Scientist: The target is a DUF3800 domain-containing protein from Archaeoglobaceae, possibly just one domain of it: MIYVFIDESGDLGFKETSSRYYVIASVETKDESKIRDVFKKIRKKLGKKKRDIPEFKFSKTNRKIKLLILSKLSELDLSFSAVVLRKESVYPHLRNKQQILHNYITGFIVEVLPLHCRSKIQVVVDKFLSKESDVENFNRYLEYKIGKVCNNLGIIEPSITISHESSQRRPGLQAADFVAGAIFNRYERNVDDYYNLIKPKIKILKERF

Our starting design is a 78-residue minibinder: NSSDEGYSWYRDAAAKALLEGLQEIKDQIEAGDDSPKKISEYALVKRLAQRAKQARSYDEVDEVLDDHGEERAALQRQ

In silico complex, binder last:
Amino acid sequence: MIYVFIDESGDLGFKETSSRYYVIASVETKDESKIRDVFKKIRKKLGKKKRDIPEFKFSKTNRKIKLLILSKLSELDLSFSAVVLRKESVYPHLRNKQQILHNYITGFIVEVLPLHCRSKIQVVVDKFLSKESDVENFNRYLEYKIGKVCNNLGIIEPSITISHESSQRRPGLQAADFVAGAIFNRYERNVDDYYNLIKPKIKILKERF
Amino acid sequence: NSSDEGYSWYRDAAAKALLEGLQEIKDQIEAGDDSPKKISEYALVKRLAQRAKQARSYDEVDEVLDDHGEERAALQRQ
């Protein structure tokens, strides 16, 4: 079983206050328990008052702890991948067409999947996409794209399940949040500190536009 | 197969968005914003709207969106 945890950083807004970039990041691992152990150890270091947090979030974590988490995740036998969208290049009249953008951007996930493996793959996505109809549309579109890519490459489509789960219960999703945040900070804010820690473990980094 | 017919909402929505943008670019040109760059943008969006209307799959719609993003990024770097 190979797990692929997916999370995003940035927003899909096109206002003056919206991010310029949107990042889809993945964490690929055969053993999520190693990720769990990293967060468990770091939680113990936070002291009693801070141990009560329901989950680690990149945006709610101070710089010192961000660096520690990313350093420890990068020591594990796993890989990171990402697709970075430069939103300025997106056609302005698409920015109010959320269903189109959602489908288009969901297709980027296929680029980070280990489709040549013979192992079963579980793709785990943060549940924040949330309506049952949106979840079904996401899964249907992603399954279509996976099948099309496998057919075009002449490979046997691997057994893939797609689950939408809470990051509070999945340390892999918390890791994906930190990887997405690290990459987002490089592109959006020209901050390389976080990115440099994860760079040796990045398998795929693709820039769109 | 049935997946080819399931894309029509995606095709129609993408084509509509491109046509709305095409009209806006046309209005800007008629109002005097008629630089070579703006005229090139008009020609690009016109071509892509036509391709979107003729798309036969999710992939062909995605190709239109990819090409729009790539060519728009090239124009912005000029």

Where does it sit?

Colleague: On a mostly helical surface, with the target's Tyr91, Leu94, Ile100, Tyr104 and Tyr141 bordered by Lys145, Lys148 and Arg208. The binder meets it mainly with its first and third helices. All structures and binding outcomes here are computed, not measured.

Scientist: The first round is Y10A. The binder's Tyr10 rests against the target's Ile100 and Asn103. What happens?

Colleague: The variant is a poorer predicted binder, with no reliable placement on the target. Alanine probably leaves too little side chain to cover Ile100.

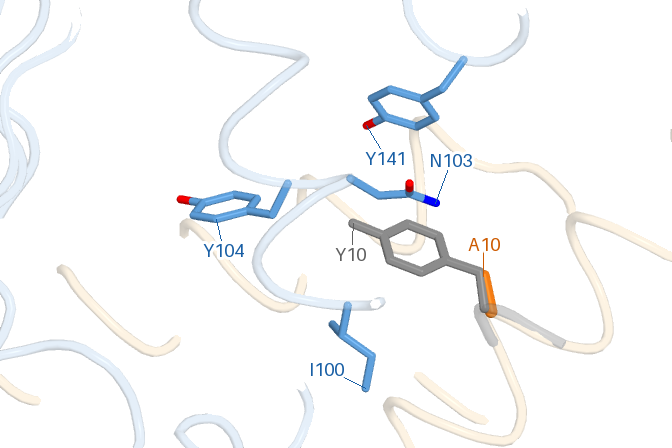
Y10A overlaid on the earlier pose, with the old side chain gray, the new one orange, and the target's Ile100, Asn103, Tyr104 and Tyr141 blue. These views use one predicted model apiece and draw its polar contacts as dashes; a bond that most other predictions lack is treated as absent in the text.

Scientist: What about A13G with Y58F? The binder's Ala13 touches the target's Ile100, and Tyr58 lies against the target's Tyr141 and Tyr144.

Colleague: Together they give a better predicted binder, and both are kept. Gly13 only grazes the target, while Phe58 retains both tyrosine contacts and adds Arg140. The binder's Trp9 and Tyr10 leave Asn103, Trp9 hydrogen-bonding to Asn137 and Tyr10 reaching Tyr141. The first helix may settle differently, but neither change alone can take the credit.

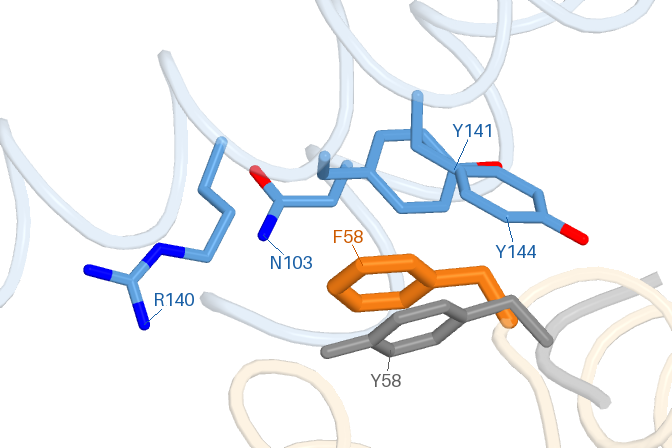
Y58F with the target's Asn103, Arg140, Tyr141 and Tyr144.

Scientist: Next is D59E. The binder's Asp59 hydrogen-bonds to the target's Tyr144 and forms salt bridges with Lys145 and Lys148.

Colleague: That is a poorer predicted binder than the best design so far. Of those contacts, Glu59 keeps only the Lys148 bridge. The charge is unchanged, so the extra length probably fits badly.

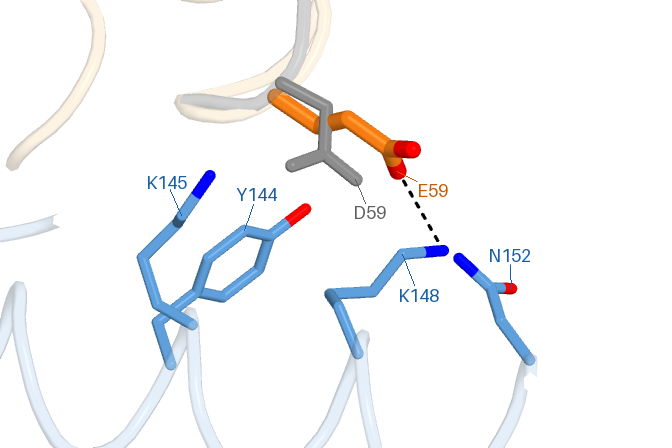
D59E with the target's Tyr144, Lys145 and Lys148.

Scientist: And G6N? The binder's Gly6 just brushes the target's Arg140.

Colleague: It makes a far poorer predicted binder, without a dependable pose. There may be no room for a side chain, though the contacts don't establish that.

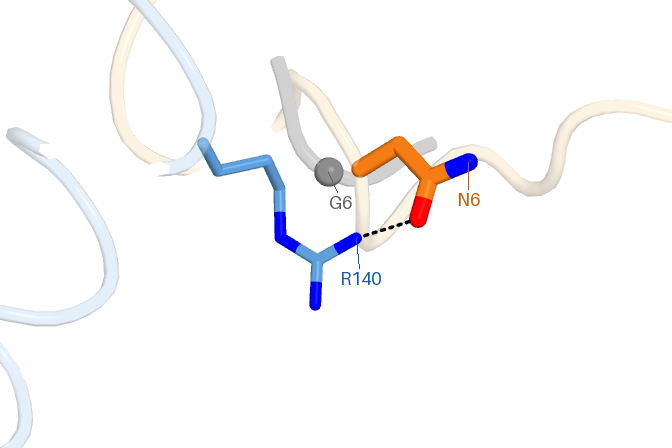
G6N beside the target's Arg140.

Scientist: Y10F removes a hydroxyl from the binder's Tyr10, which now sits against the target's Ile100 and Tyr141.

Colleague: The result is a poorer predicted binder. Phe10 keeps those neighbors and adds Asn103 and Tyr104, but the binder's Trp9 loses Asn137, and Asp59 its hydrogen bond to Tyr144. Perhaps the hydroxyl helps position the ring, and the helix with it.

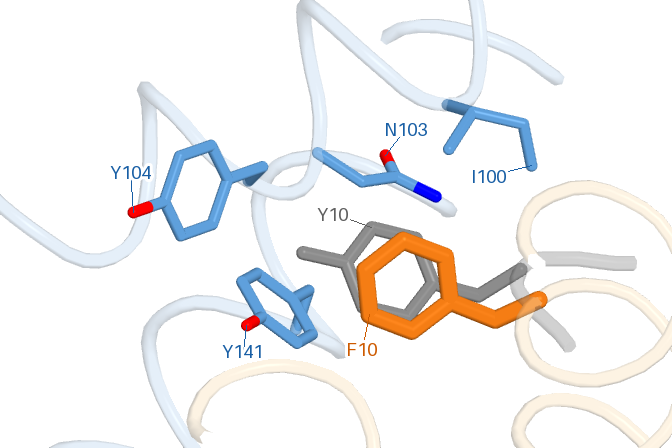
Y10F among the target's Ile100, Asn103, Tyr104 and Tyr141.

Scientist: How does G21M fare? The binder's Gly21 lightly touches the target's Tyr91 and His93.

Colleague: It is a much poorer predicted binder, and its placement is uncertain. Glycine likely lets the helix approach those rings closely, where methionine would crowd them.

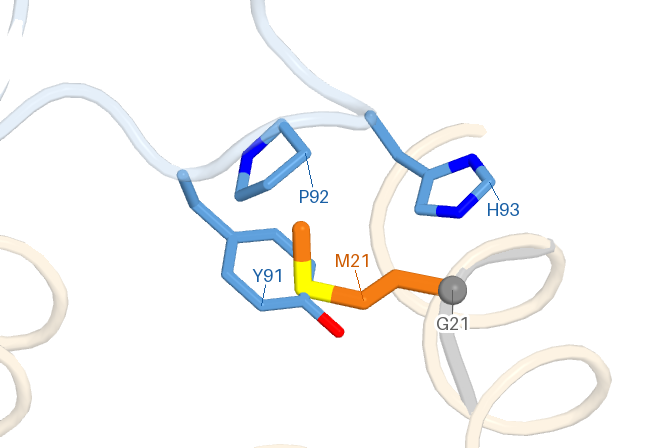
G21M overlaid on the earlier pose, with the target's Tyr91, Pro92 and His93.

Scientist: Then D62E. The binder's Asp62 lies against the target's Tyr104, hydrogen-bonds to Tyr141 and pairs with Lys145.

Colleague: We get a far poorer predicted binder with no trustworthy pose. One more methylene probably carries the carboxylate past the spot where it can meet both polar partners.

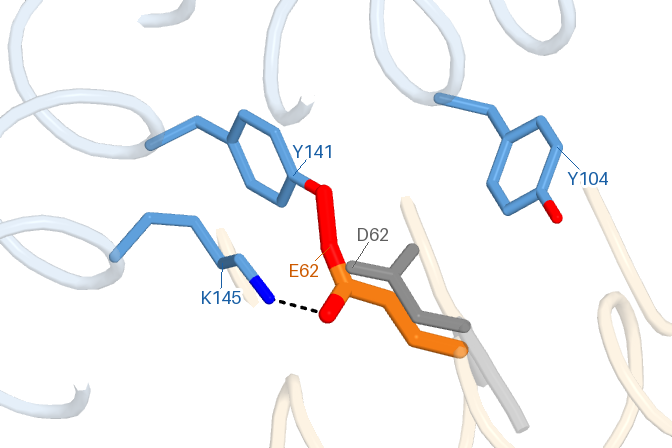
D62E with the target's Tyr104, Tyr141 and Lys145.

Scientist: What of E24A? The binder's Glu24 leans on the target's His93 and hydrogen-bonds to it.

Colleague: This variant is a much poorer predicted binder and finds no convincing position. Alanine cannot make that side-chain bond, which may anchor this end of the helix.

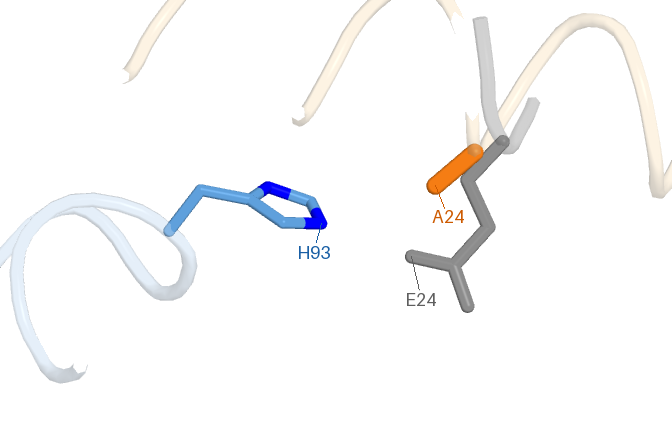
E24A beside the target's His93.

Scientist: Now R72Y. The binder's Arg72 runs along the target's Ser89, Tyr91 and Pro92.

Colleague: That gives a far better predicted binder, which becomes the best design so far. Tyr72 keeps those contacts and adds Val90, and the binder's Leu18 reaches Leu94, although Gln76 loses hydrogen bonds to Glu88 and Ser89. A flat ring plausibly suits this proline and tyrosine patch better than a flexible, charged chain.

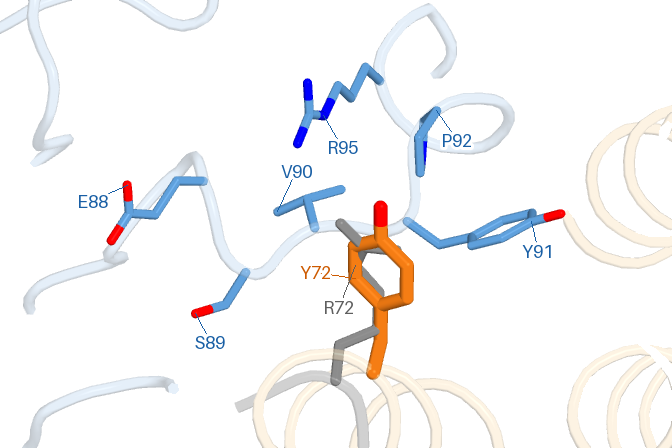
R72Y with the target's Ser89, Val90, Tyr91 and Pro92.

Scientist: This round combines Y10L and F58W. The binder's Tyr10 contacts the target's Ile100 and Tyr141, and Phe58 contacts Tyr141 and Tyr144.

Colleague: The pair makes a far poorer predicted binder, lacking a reliable pose. Losing Tyr10 has hurt before, and tryptophan could be too bulky, but their effects can't be separated.

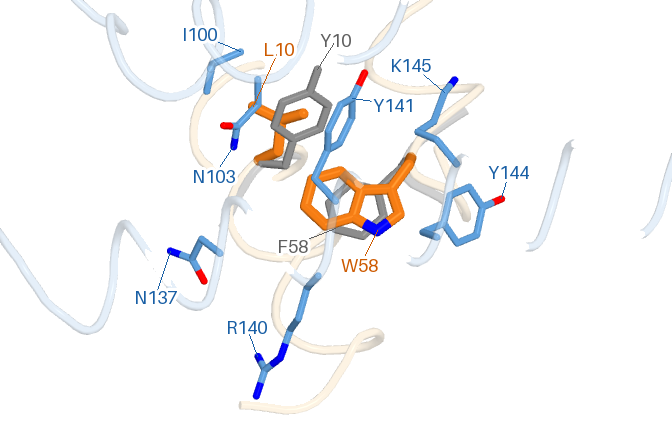
Y10L and F58W overlaid on the earlier pose, with the target's Ile100, Tyr141 and Tyr144.

Scientist: And E20D with D62E? The binder's Glu20 grazes the target's His93, while Asp62 still meets Tyr104, Tyr141 and Lys145.

Colleague: It is a much poorer predicted binder, with no settled placement. D62E did that by itself, so we learn little about position 20.

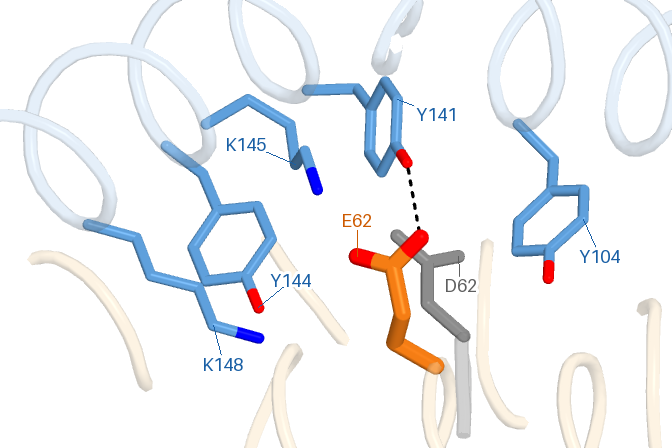
D62E with the target's Tyr104, Tyr141 and Lys145.

Scientist: Next comes G69M. The binder's Gly69 makes only faint contact with the target's Ser89 and Phe209.

Colleague: A far poorer predicted binder results. Met69 does nestle against Val90, Leu94 and Phe209, but the binder's Leu18 loses Leu94, Ala17 loses His93, and Asp66 loses its salt bridge to Arg208. The added bulk seems to displace more useful contacts.

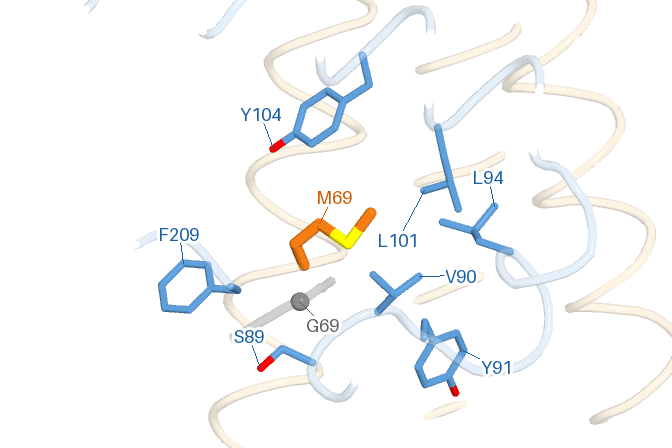
G69M among the target's Ser89, Val90, Leu94 and Phe209.

Scientist: What about E20I with Y72R? The binder's Glu20 skims the target's His93, and Tyr72 covers Ser89 through Pro92.

Colleague: That combination is a far poorer predicted binder, and its pose is unclear. Giving up the helpful ring probably contributes, but earlier designs docked with Arg72, so Ile20 may matter too.

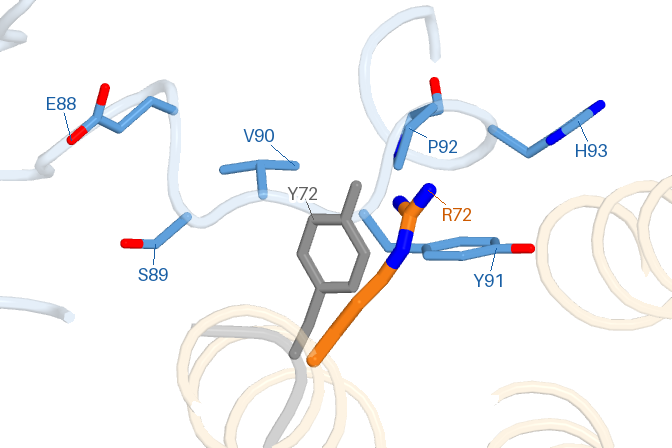
Y72R overlaid on the earlier pose, with the target's Ser89, Val90, Tyr91 and Pro92.

Scientist: I25V trims the binder's Ile25, which hardly touches the target's Tyr91.

Colleague: It yields a better predicted binder and is carried forward. Val25 is just as marginal a contact, but the binder's Glu41 now hydrogen-bonds to Tyr91 as Leu18 leaves that ring, and Gln76 regains the Glu88 backbone. The benefit looks indirect, perhaps from extra room around Tyr91.

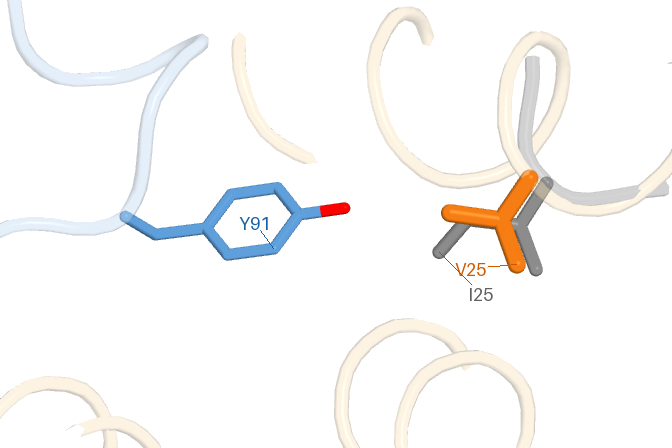
I25V near the target's Tyr91.

Scientist: And D66Q? The binder's Asp66 hydrogen-bonds to the target's Tyr104 and forms a salt bridge with Arg208.

Colleague: That one is a poorer predicted binder. Gln66 hydrogen-bonds to both, but is longer and neutral, so the lost charge pairing is a likely cost.

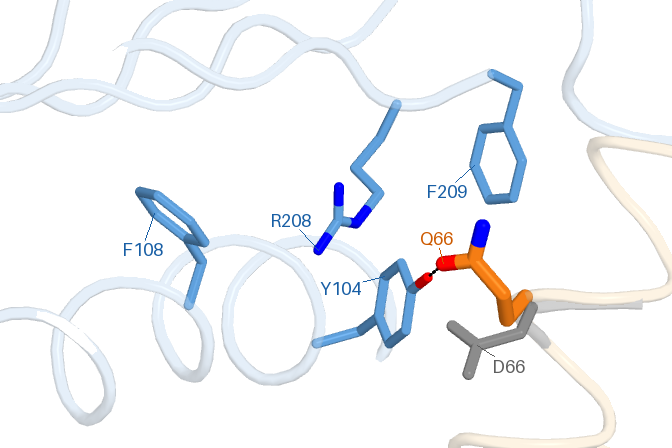
D66Q with the target's Tyr104, Phe108, Arg208 and Phe209.

Scientist: L18W enlarges the binder's Leu18, which rests on the target's Leu94.

Colleague: The change produces a poorer predicted binder. Trp18 touches both Leu94 and Tyr91, while the binder's Phe58 slips off Arg140. The large ring may shift the binder, though the contacts explain little.

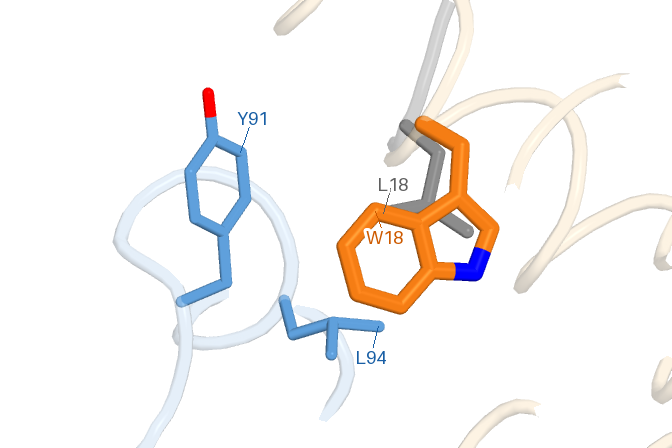
L18W with the target's Tyr91 and Leu94.

Scientist: What does D59N do? The binder's Asp59 now lies against the target's Tyr144 and pairs with Lys145 and Lys148.

Colleague: It is about as good a predicted binder, so Asp59 stays. Asn59 keeps Tyr144 without either salt bridge. Since glutamate hurt, size seems to matter more than charge here.

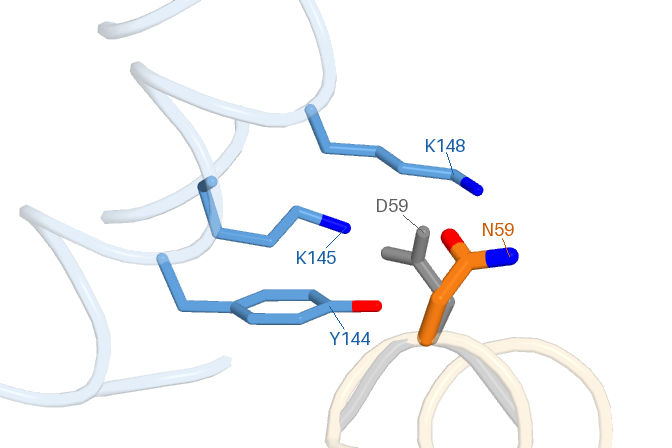
D59N with the target's Tyr144, Lys145 and Lys148.

Scientist: And L18V, shortening the binder's Leu18 where it meets the target's Leu94?

Colleague: It is a far poorer predicted binder. Val18 makes no lasting contact, the binder's Glu41 loses Tyr91, and its Lys16 comes near the target's like-charged Lys97. Valine probably falls short where tryptophan is oversized.

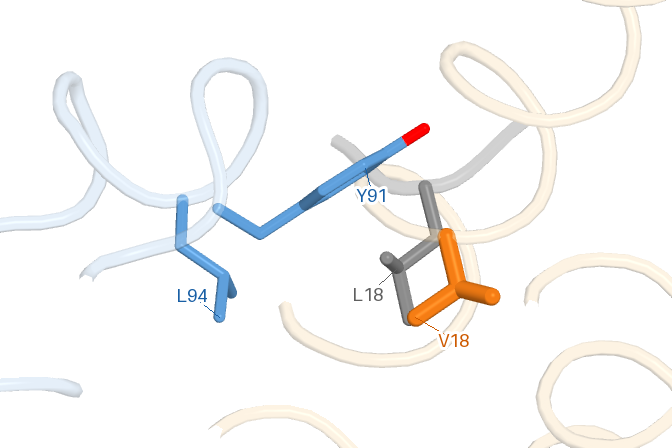
L18V with the target's Tyr91 and Leu94.

Scientist: Which design comes out best overall?

Colleague: The one carrying A13G, I25V, Y58F and R72Y, a far better predicted binder than the start, with a confidently modelled interface: NSSDEGYSWYRDGAAKALLEGLQEVKDQIEAGDDSPKKISEYALVKRLAQRAKQARSFDEVDEVLDDHGEEYAALQRQ

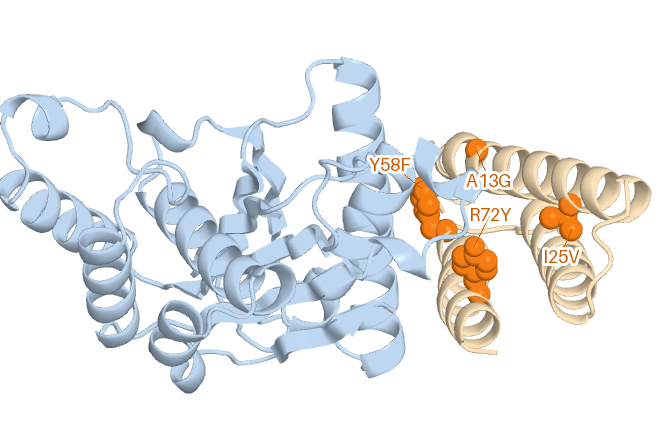
The final complex, with the target pale blue, the binder pale orange, and side chains that differ from the start as orange spheres.

Scientist: So what does this target want from a binder?

Colleague: The predictions favor rings at three binder positions: tyrosine at 10 against the target's Ile100 and Tyr141, phenylalanine at 58 against Tyr141 and Tyr144, and tyrosine at 72 over Ser89 through Pro92. Phe58 was only gained alongside Gly13, so its own share is uncertain. Leucine at 18 suits the target's Leu94, and valine at 25 is preferred beside Tyr91.

Among polar contacts, they favor the binder's Glu24 for His93, Asp62 for Tyr141 and Lys145, and Asp66 for Tyr104 and Arg208, with a short side chain, charged or not, at 59. They argue against lengthening those aspartates, resizing Leu18, or putting bulk in place of the glycines at 6, 21 and 69.